The starting design was a 119-residue nanobody paired with a jacalin-type lectin domain from a vascular plant, and it had no reliable predicted pose on that target. All structures and changes in binding described here were computed, and none was measured in the lab.

Target: MELIGKREGDPAIAAFLGNLGASDGGIPLPSRRAFPALKSRPACEYHNYEGLGVSLCFEESALEAVHVYNGTHGYSQFMGDLPHGLRIGMTGREIVELLGEPDGKAGGGRGGGPISIAYKERGLHINFLGSSWENSDSAIDSVTIHAPQPQTMAIEDH

Starting design: EVQLVESGGGVVQPGGSLRLSCAASGSLFSEYTVAWYRQAPGKQRELVALIYPNGVTRSADSVKGRFTISRVNAKDTVYLQMNSLRPEDTALYYCYMDFIHGSDNLAYWGQGTLVTVSS

In silico complex, binder last:
């Protein structure tokens, strides 16, 4: 996904949306939602394409994240291409076979709740419908694509 | 940034009803998926019901027809109406909020409210 960092209105973003619409019978108008800054995040504006299974997050008019959904959260299933050969229909087992061990994990265990994995250097965060690490056949709930985050501490063993 | 406070738990006889409330502090409540989870003694925490920002709900099969989740965005509050309670519903009930867009640092849990169903 080469869209991260592009400004709102960039032709590459329009092309991405157009390709999704062509395979799905057109582009619905997005809903737009502005969110004020949080302690943990800057202010952002979401352009939600529920019928395309995608939401675009802009921070200061630059695309920060692309969120895609597997027919969840009131969105249609995303039918477009994902980076690194990832497919929305994959299970947790298939993702680890494709991408290797994640560098971040959350959820599940004694605390319960939905599980997620991160591939930070690839700019991927994957949420699952299941809440058990013992079930490697859990389906994807959503994928967030963001700017790659290098592991600077790992480079400079200090 | 977001705090969740559950209330409404208590002791009730089989066949009784309770309504759990989860009040959120902070902004953006309307953009969160909100859920109730429960953990019975000696068991894993399990999903009971959830409600998406657009109002669509899902429930565990074990509670369908008996429990109803709802939200009032103007009050930043989600409810779980529990009817026809059974002893197996005894558990610590947790409110859970997840920001719809999957951020790794925007999921929140409450402290839990205890529901005991016994004669």
């Amino acid at each position: 996904m080469e869209l991260i960092g592009k400004r709102e209105g960039d032709p590459a973003i329009a092309a991405f949306l157009g390709n999704l619409g062509a395979s799905d019978g057109g582009i619905p108008l997005p809903s737009r939602r502005a969110f004020p800054a949080l302690k943990s995040r800057p202010a952002c504006e979401y352009h939600n394409y529920e019928g395309l299974g995608v939401s675009l997050c802009f921070e200061e008019s630059a695309l920060e994240a692309v969120h895609v959904y597997n027919g969840t959260h009131g969105y249609s299933q995303f039918m477009g291409d994902l980076p690194h050969g990832l497919r929305i229909g994959m299970t947790g087992r298939e993702i680890v076979e494709l991408l290797g061990e994640p560098d971040g994990k959350a959820g599940g265990g004694r605390g319960g709740g939905p599980i997620s994995i991160a591939y930070k250097e690839r700019g991927l965060h994957i949420n699952f419908l299941g809440s058990s690490w013992e079930n490697s056949d859990s389906a994807i709930d959503s994928v967030t694509i963001h700017a790659p985050q290098p592991q600077t501490m790992a480079i400079e063993d200090h | 940034e977001v705090q969740l406070v559950e209330s409404g738990g208590g002791v009730v006889q089989p066949g009784g009803s309770l309504r759990l409330s989860c009040a959120a502090s902070g902004s953006l409540f309307s953009e969160y998926t909100v859920a109730w989870y429960r953990q019975a003694p000696g068991k894993q925490r399990e999903l009971v019901a959830l409600i998406y920002p657009n109002g669509v709900t899902r429930s565990a099969d074990s509670v369908k027809g008996r429990f109803t989740i709802s939200r009032v965005n103007a009050k930043d509050t989600v409810y779980l109406q529990m009817n026809s309670l059974r002893p197996e519903d005894t558990a610590l009930y947790y409110c859970y909020m997840d920001f719809i867009h999957g951020s790794d640092n925007l999921a929140y849990w409450g402290q839990g409210t205890l529901v005991t169903v016994s004669s």

Residues are numbered sequentially along each chain, without antibody numbering. Every replacement was on the binder.

The first variant carried Asp98→Thr, Ile100→Pro, His101→Arg and Ala107→Gln, all in CDR3, and was predicted to outbind the starting design. A defined pose appeared. Pro100 lay against the target's His67 and Tyr69, with a backbone hydrogen bond to Tyr46. Arg101 rested on the target's Phe35, Leu38 and Cys44 and hydrogen-bonded to nearby backbone, despite the like charge of Arg41. Thr98 and Gln107 made no lasting contact. Proline may have stiffened the loop usefully, though no single replacement could be credited. This variant became the running best.

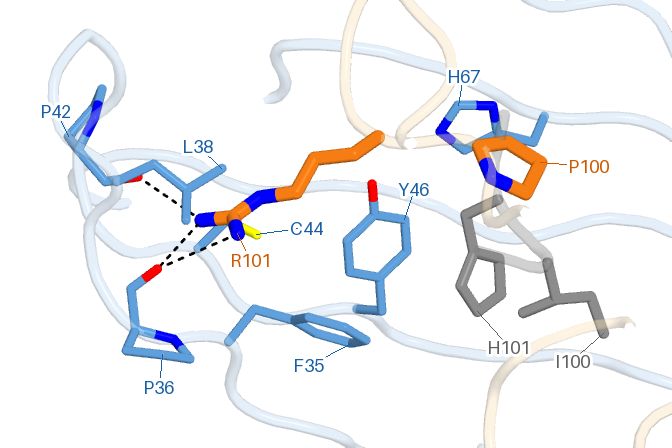
His101→Arg and Ile100→Pro near the target's Phe35, Tyr46 and His67, with old side chains gray, new ones orange and target residues blue. In every panel, a dashed line is a polar contact in that particular model; the discussion ignores those that don't recur across predictions.

With Arg101→Tyr and Gly102→Ser, predicted binding fell relative to the running best. The pose shifted, and Tyr101 settled among the target's Phe35, Tyr46 and Tyr75, hydrogen-bonding to Asn48. Gly102 and Pro100 had both made backbone hydrogen bonds to the target's Tyr46, and both were lost, perhaps outweighing the new aromatic packing.

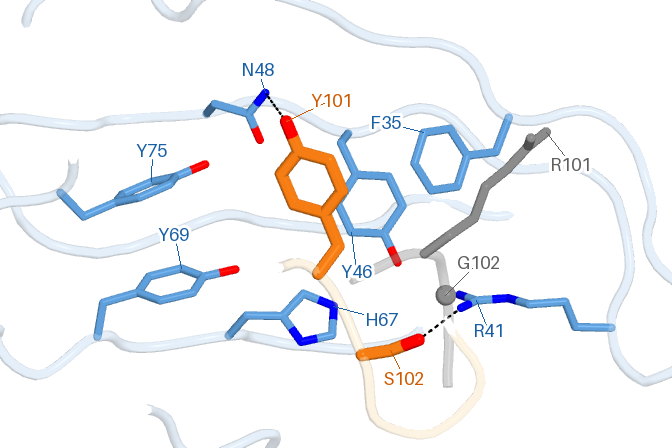
Arg101→Tyr and Gly102→Ser near the target's Phe35, Tyr46 and Asn48.

Together, Tyr96→Val, Phe99→Ile, Pro100→Gly and Asn105→Leu probably impaired binding severely. No reliable pose remained. Tyr96 had covered the target's Pro114, Phe99 had met its Phe35 and Tyr46, and Asn105 had hydrogen-bonded to its Asn127. Removing two aromatic rings and a hydrogen bond while loosening the loop with glycine offered several possible causes.

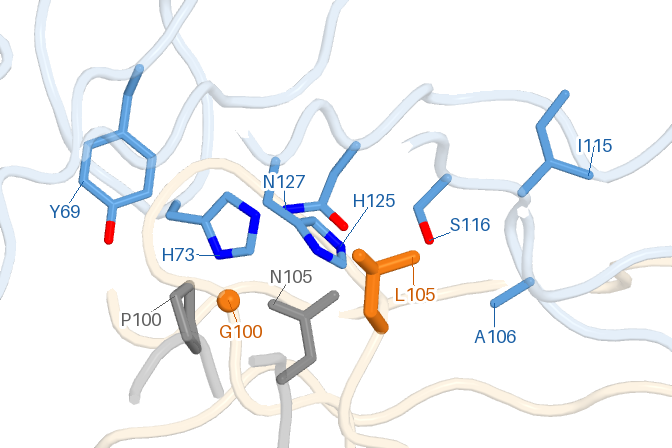
Asn105→Leu and Pro100→Gly, laid onto the earlier pose, near the target's Tyr69, His73 and Asn127.

Upon Leu28→Phe in CDR1 and Arg101→His, the complex was predicted to form more readily. Phe28 extended leucine's contact with the target's Phe35 to Pro36. In a shifted pose, the restored His101 packed against the target's Tyr46 and His67 and hydrogen-bonded to Ser55 and Tyr69, while binder Thr33 and Pro100 reached the target's His73. Removing a positive charge beside the target's Arg41 may have helped. Both replacements were carried forward.

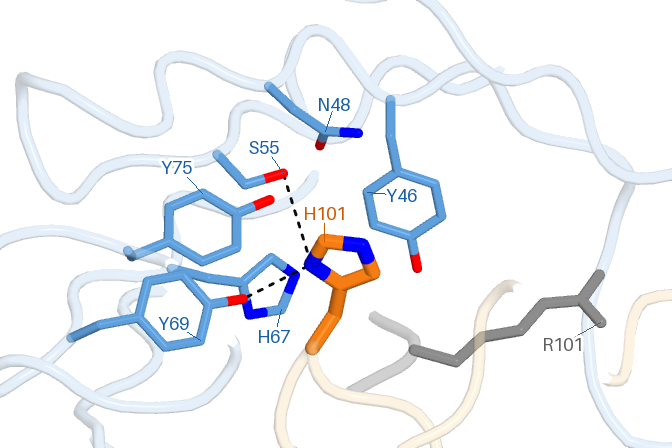
Arg101→His near the target's Tyr46, Ser55, His67 and Tyr69.

Carrying Tyr52→Asn in CDR2 and Thr98→Asn, the nanobody was probably a far weaker binder than the running best. The model could no longer place it with confidence. Tyr52 had lain against the target's Thr72 and His73, whereas Thr98 had only grazed His73, so losing the broad ring seemed the likelier cause.

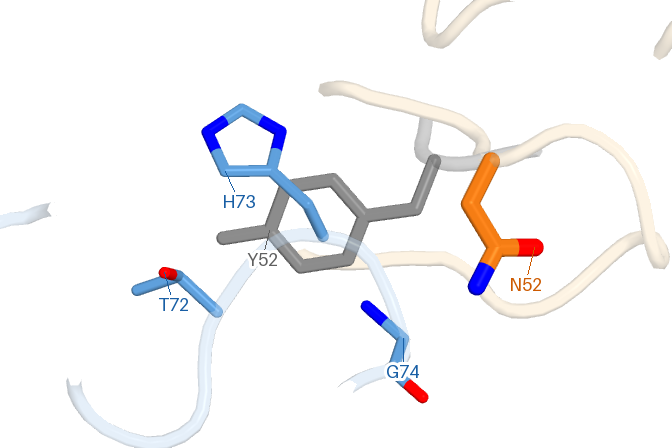
Tyr52→Asn beside the target's Thr72, His73 and Gly74.

The binder with Phe99→Tyr and Asn105→Asp was predicted to outbind the running best. Tyr99 kept phenylalanine's packing on the target's Phe35 and Tyr46, added Arg33, and gained a hydrogen bond to Asn48. Position 105, previously against the target's Ser40, now touched Leu38 and formed a salt bridge with Arg41. Each replacement preserved the side chain's general shape while supplying a polar partner, a plausible reason for the gain. Both were kept.

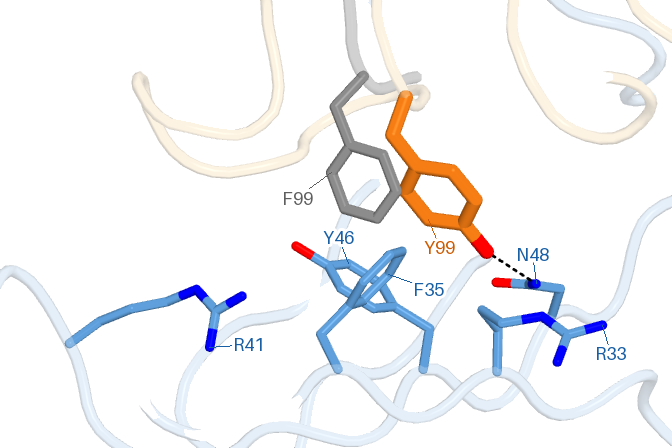
Phe99→Tyr among the target's Arg33, Phe35, Tyr46 and Asn48.

Tyr99→Asn, His101→Ser, Gly102→Met and Asp105→Met sent predicted binding far below the running best. The pose moved, Asn99 found no stable partner, and the salt bridge vanished. Ser101 made other hydrogen bonds but lacked those His101 had by then formed with the target's Asn127, Ser142 and Thr144. Met102 took up packing on the target's Phe35 and Tyr46, apparently too little to compensate.

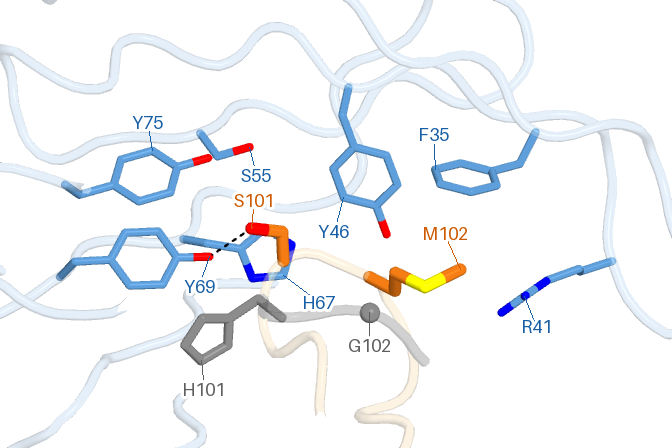
His101→Ser and Gly102→Met near the target's Phe35, Tyr46, His67 and Tyr69.

Thr98→Asn with Asp105→Asn probably impaired binding. Asn98 merely brushed the target's His73, while Asn105 gave up the packing on its Leu38 and the salt bridge to its Arg41. Asparagine resembles aspartate in size but is neutral, which suggested that the charge mattered.

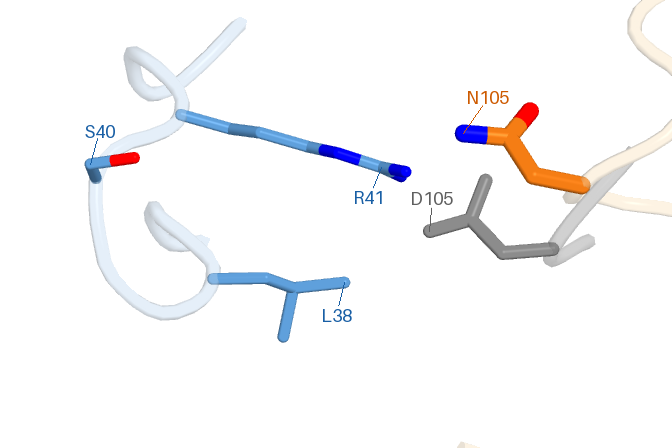
Asp105→Asn near the target's Leu38, Ser40 and Arg41.

Upon Tyr52→His, Pro100→Lys, Asp105→Asn and Leu106→Asn, the modelled complex formed far less readily. There was no dependable pose. The replacements disturbed the binder's hold on the target's Thr72 and His73 (through Tyr52), Tyr69 and His73 (Pro100), Arg41 (Asp105) and Phe35 (Leu106), so their effects could not be separated.

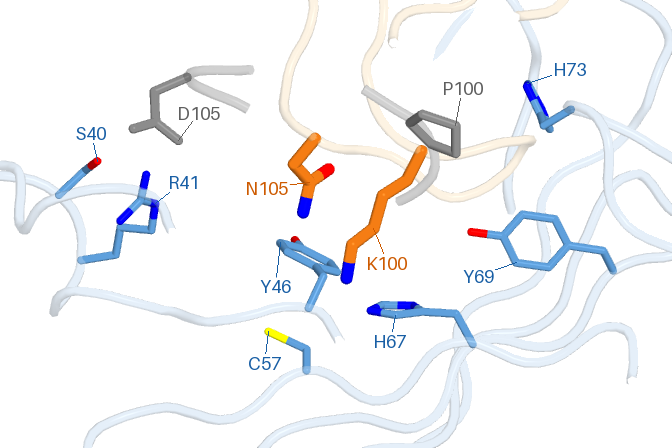
Pro100→Lys and Asp105→Asn, laid onto the earlier pose, near the target's Arg41, Tyr69 and His73.

Carrying Tyr52→Asn and Pro100→Ile, the nanobody was probably a much weaker binder than the running best. Its placement became uncertain. Both original rings had rested on the target's His73, so the pair may have stripped that residue of support from two loops at once.

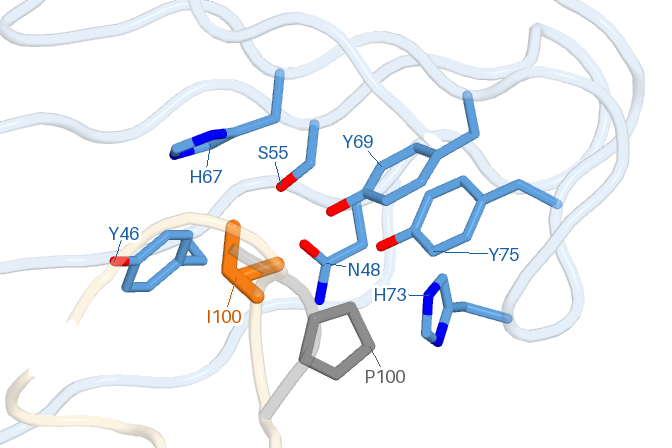
Pro100→Ile near the target's Tyr69, His73 and Tyr75.

The binder with Tyr52→Asn and Thr98→Asn, now in the Tyr99 and Asp105 background, was predicted to underperform the running best by a wide margin. Again no clear pose emerged. Since Asn98 had been compatible with a pose when paired with Asn105, suspicion fell on the loss of Tyr52's packing against the target's Thr72 and His73.

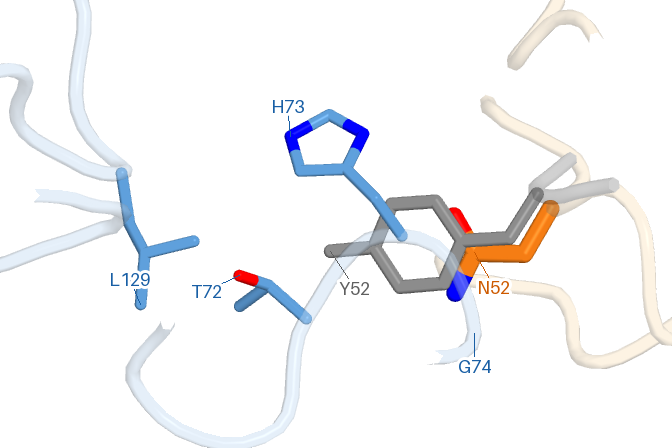
Tyr52→Asn near the target's Thr72, His73 and Leu129.

With Thr33→Ala, Tyr52→Trp, Asn54→Gln and Ser103→Gly, computed binding dropped steeply. The binder had no settled position. Thr33 had hydrogen-bonded to the target's His73, Asn54 had touched its Gly74, and Ser103 had hydrogen-bonded to its Arg41. Tryptophan kept position 52 aromatic, but its bulk may have fitted poorly, or the other losses may have sufficed.

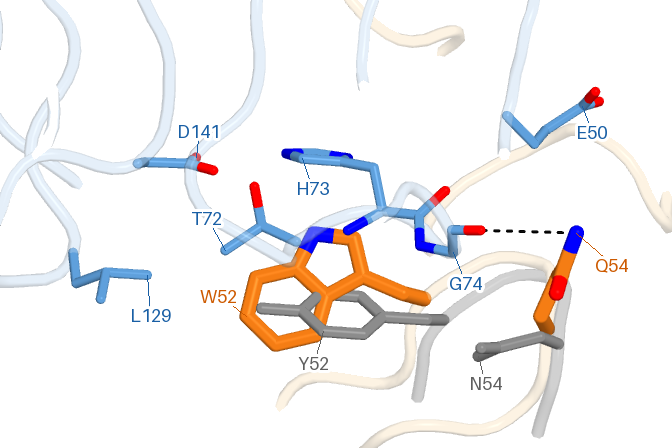
Tyr52→Trp and Asn54→Gln near the target's Thr72, His73 and Gly74.

Phe28→Leu with Pro100→Ile probably impaired binding greatly. A pose survived, with Leu28 still on the target's Arg33 and also reaching Phe35. Ile100 kept the target's Tyr69 but exchanged His73 for Tyr75, and framework Arg45 lost its packing on the target's Gly111. These modest changes did not explain so large a drop, though proline's backbone restraint may have been missed.

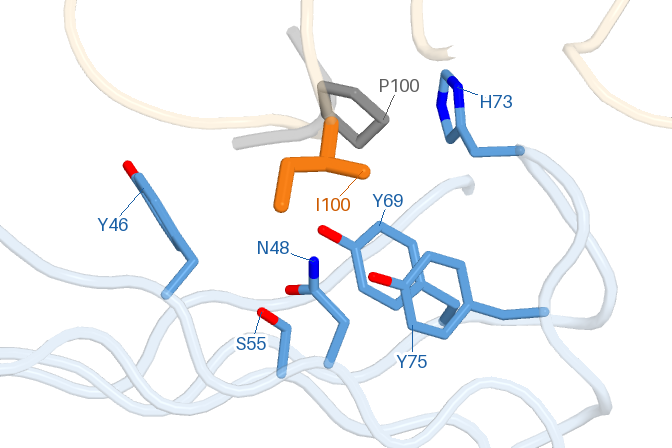
Pro100→Ile among the target's Tyr69, His73 and Tyr75.

Upon Pro53→Asn and Arg58→Val in CDR2, the complex was expected to form less readily. Asn53 replaced proline's packing on the target's His73 with a hydrogen bond to that residue's backbone. The short Val58 no longer reached the target's Leu129, and binder Arg45 let go of the target's Gly111. One new hydrogen bond apparently did not repay these losses.

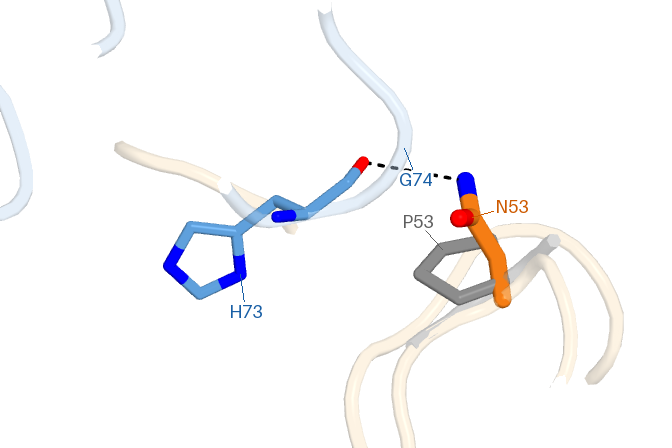
Pro53→Asn beside the target's His73 and Gly74.

Carrying Glu31→Asp in CDR1 and Ser103→Val, the nanobody was probably a weaker binder than the running best. Asp31 preserved both the packing and the salt bridge with the target's Arg33. Val103, lacking a hydroxyl, lost the hydrogen bond to the target's Arg41. That was the more visible cost, although the shorter acid might also have contributed.

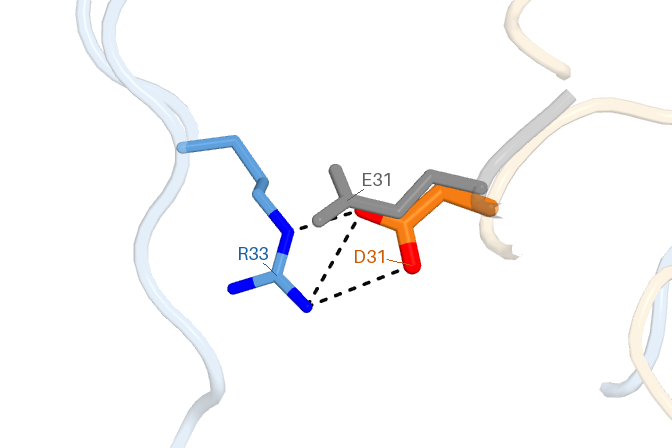
Glu31→Asp beside the target's Arg33.

The binder with Phe28→Ile, Ser103→Ala, Asp105→Asn and Leu106→Asp was predicted to underperform the running best. Ile28 still met the target's Arg33, but both polar links to its Arg41 disappeared. Asp106 abandoned leucine's contact with the target's Phe35, and Tyr99 slipped off the target's Tyr46. An acid one position along did not restore the salt bridge.

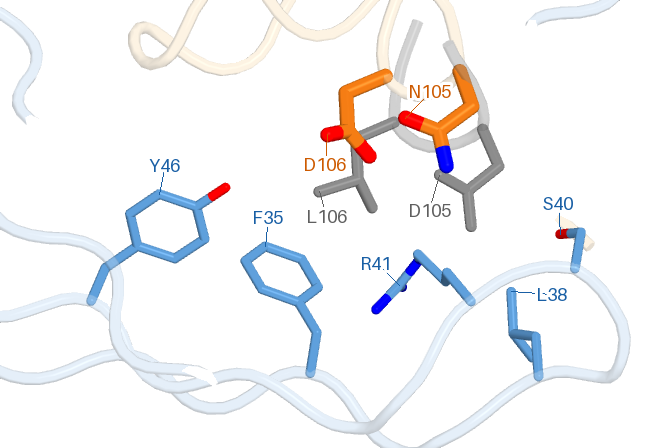
Asp105→Asn and Leu106→Asp near the target's Phe35, Leu38 and Arg41.

Phe28→His and Tyr52→Leu left predicted binding well below the running best. No trustworthy pose was found. Phe28 had lain on the target's Arg33, and Tyr52 on its Thr72 and His73. Other replacements at 28 had retained a pose, hinting that hydrophobicity alone could not stand in for tyrosine at 52.

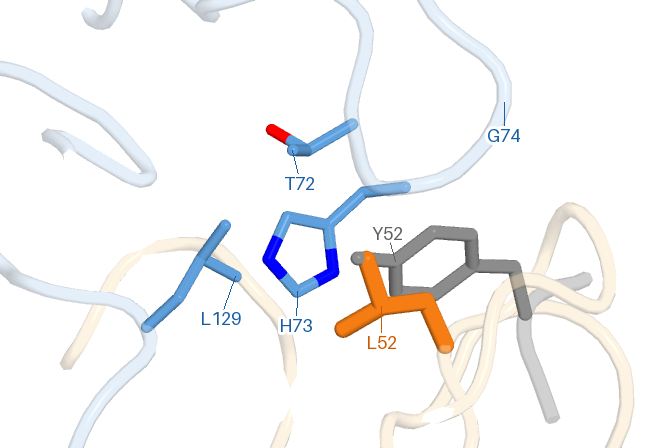
Tyr52→Leu near the target's Thr72, His73 and Gly74.

Phe28→Leu, Thr98→Asp, Tyr99→Phe and Asp105→Asn probably impaired binding heavily. Leu28 moved from the target's Arg33 to Phe35. Phe99 kept its aromatic neighbours but lost the target's Arg33 and the hydrogen bond to Asn48, and Asn105 formed no salt bridge. Asp98 sat near the target's Asp141, where the like charges probably repelled.

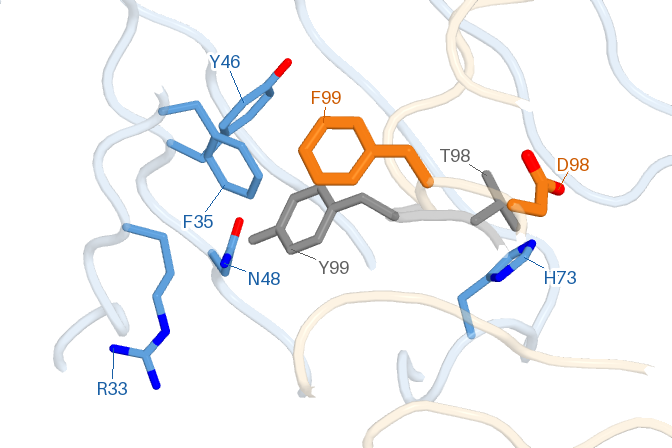
Tyr99→Phe and Thr98→Asp near the target's Phe35, Tyr46, Asn48 and His73.

The best design overall was therefore the sixth variant, which differed from the start by Leu28→Phe, Asp98→Thr, Phe99→Tyr, Ile100→Pro, Asn105→Asp and Ala107→Gln. It was predicted to bind far better than the starting design, with moderate confidence in the modelled interface.

Final design: EVQLVESGGGVVQPGGSLRLSCAASGSFFSEYTVAWYRQAPGKQRELVALIYPNGVTRSADSVKGRFTISRVNAKDTVYLQMNSLRPEDTALYYCYMTYPHGSDDLQYWGQGTLVTVSS

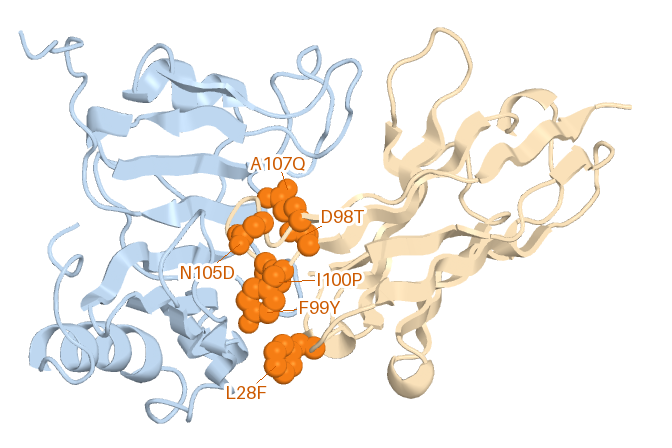
The whole final complex, with the target pale blue, the binder pale orange and the side chains that differ from the start as orange spheres.

Because replacements always came in groups, the preferences at single positions remained inferences. The predictions favored a CDR3 fitted to the target's aromatic strands: tyrosine at 99 to cover Phe35 and Tyr46 and bond to Asn48, proline at 100 against Tyr69 and His73, and histidine at 101 to reach Asn127, Ser142 and Thr144. They also favored acidic or hydroxyl partners for the target's arginines, with Glu31 at Arg33 and both Ser103 and Asp105 at Arg41. Binder Phe28 and Leu106 added packing on the target's Arg33 and Phe35, respectively.

The target's loop around His73 was best served by binder Thr33, Pro53 and especially Tyr52, since every variant that replaced this tyrosine lost its pose. Binder Tyr96 and framework Tyr37, Gln39, Gln44, Arg45 and Trp109 held the target's glycine-rich loop from Gly109 to Pro114, though the framework positions went untested. The predictions argued against replacing Tyr52 or Pro100, removing the ring or hydroxyl at 99, neutralizing Asp105, dropping the hydroxyl at 103, or placing an acid at 98 near the target's Asp141.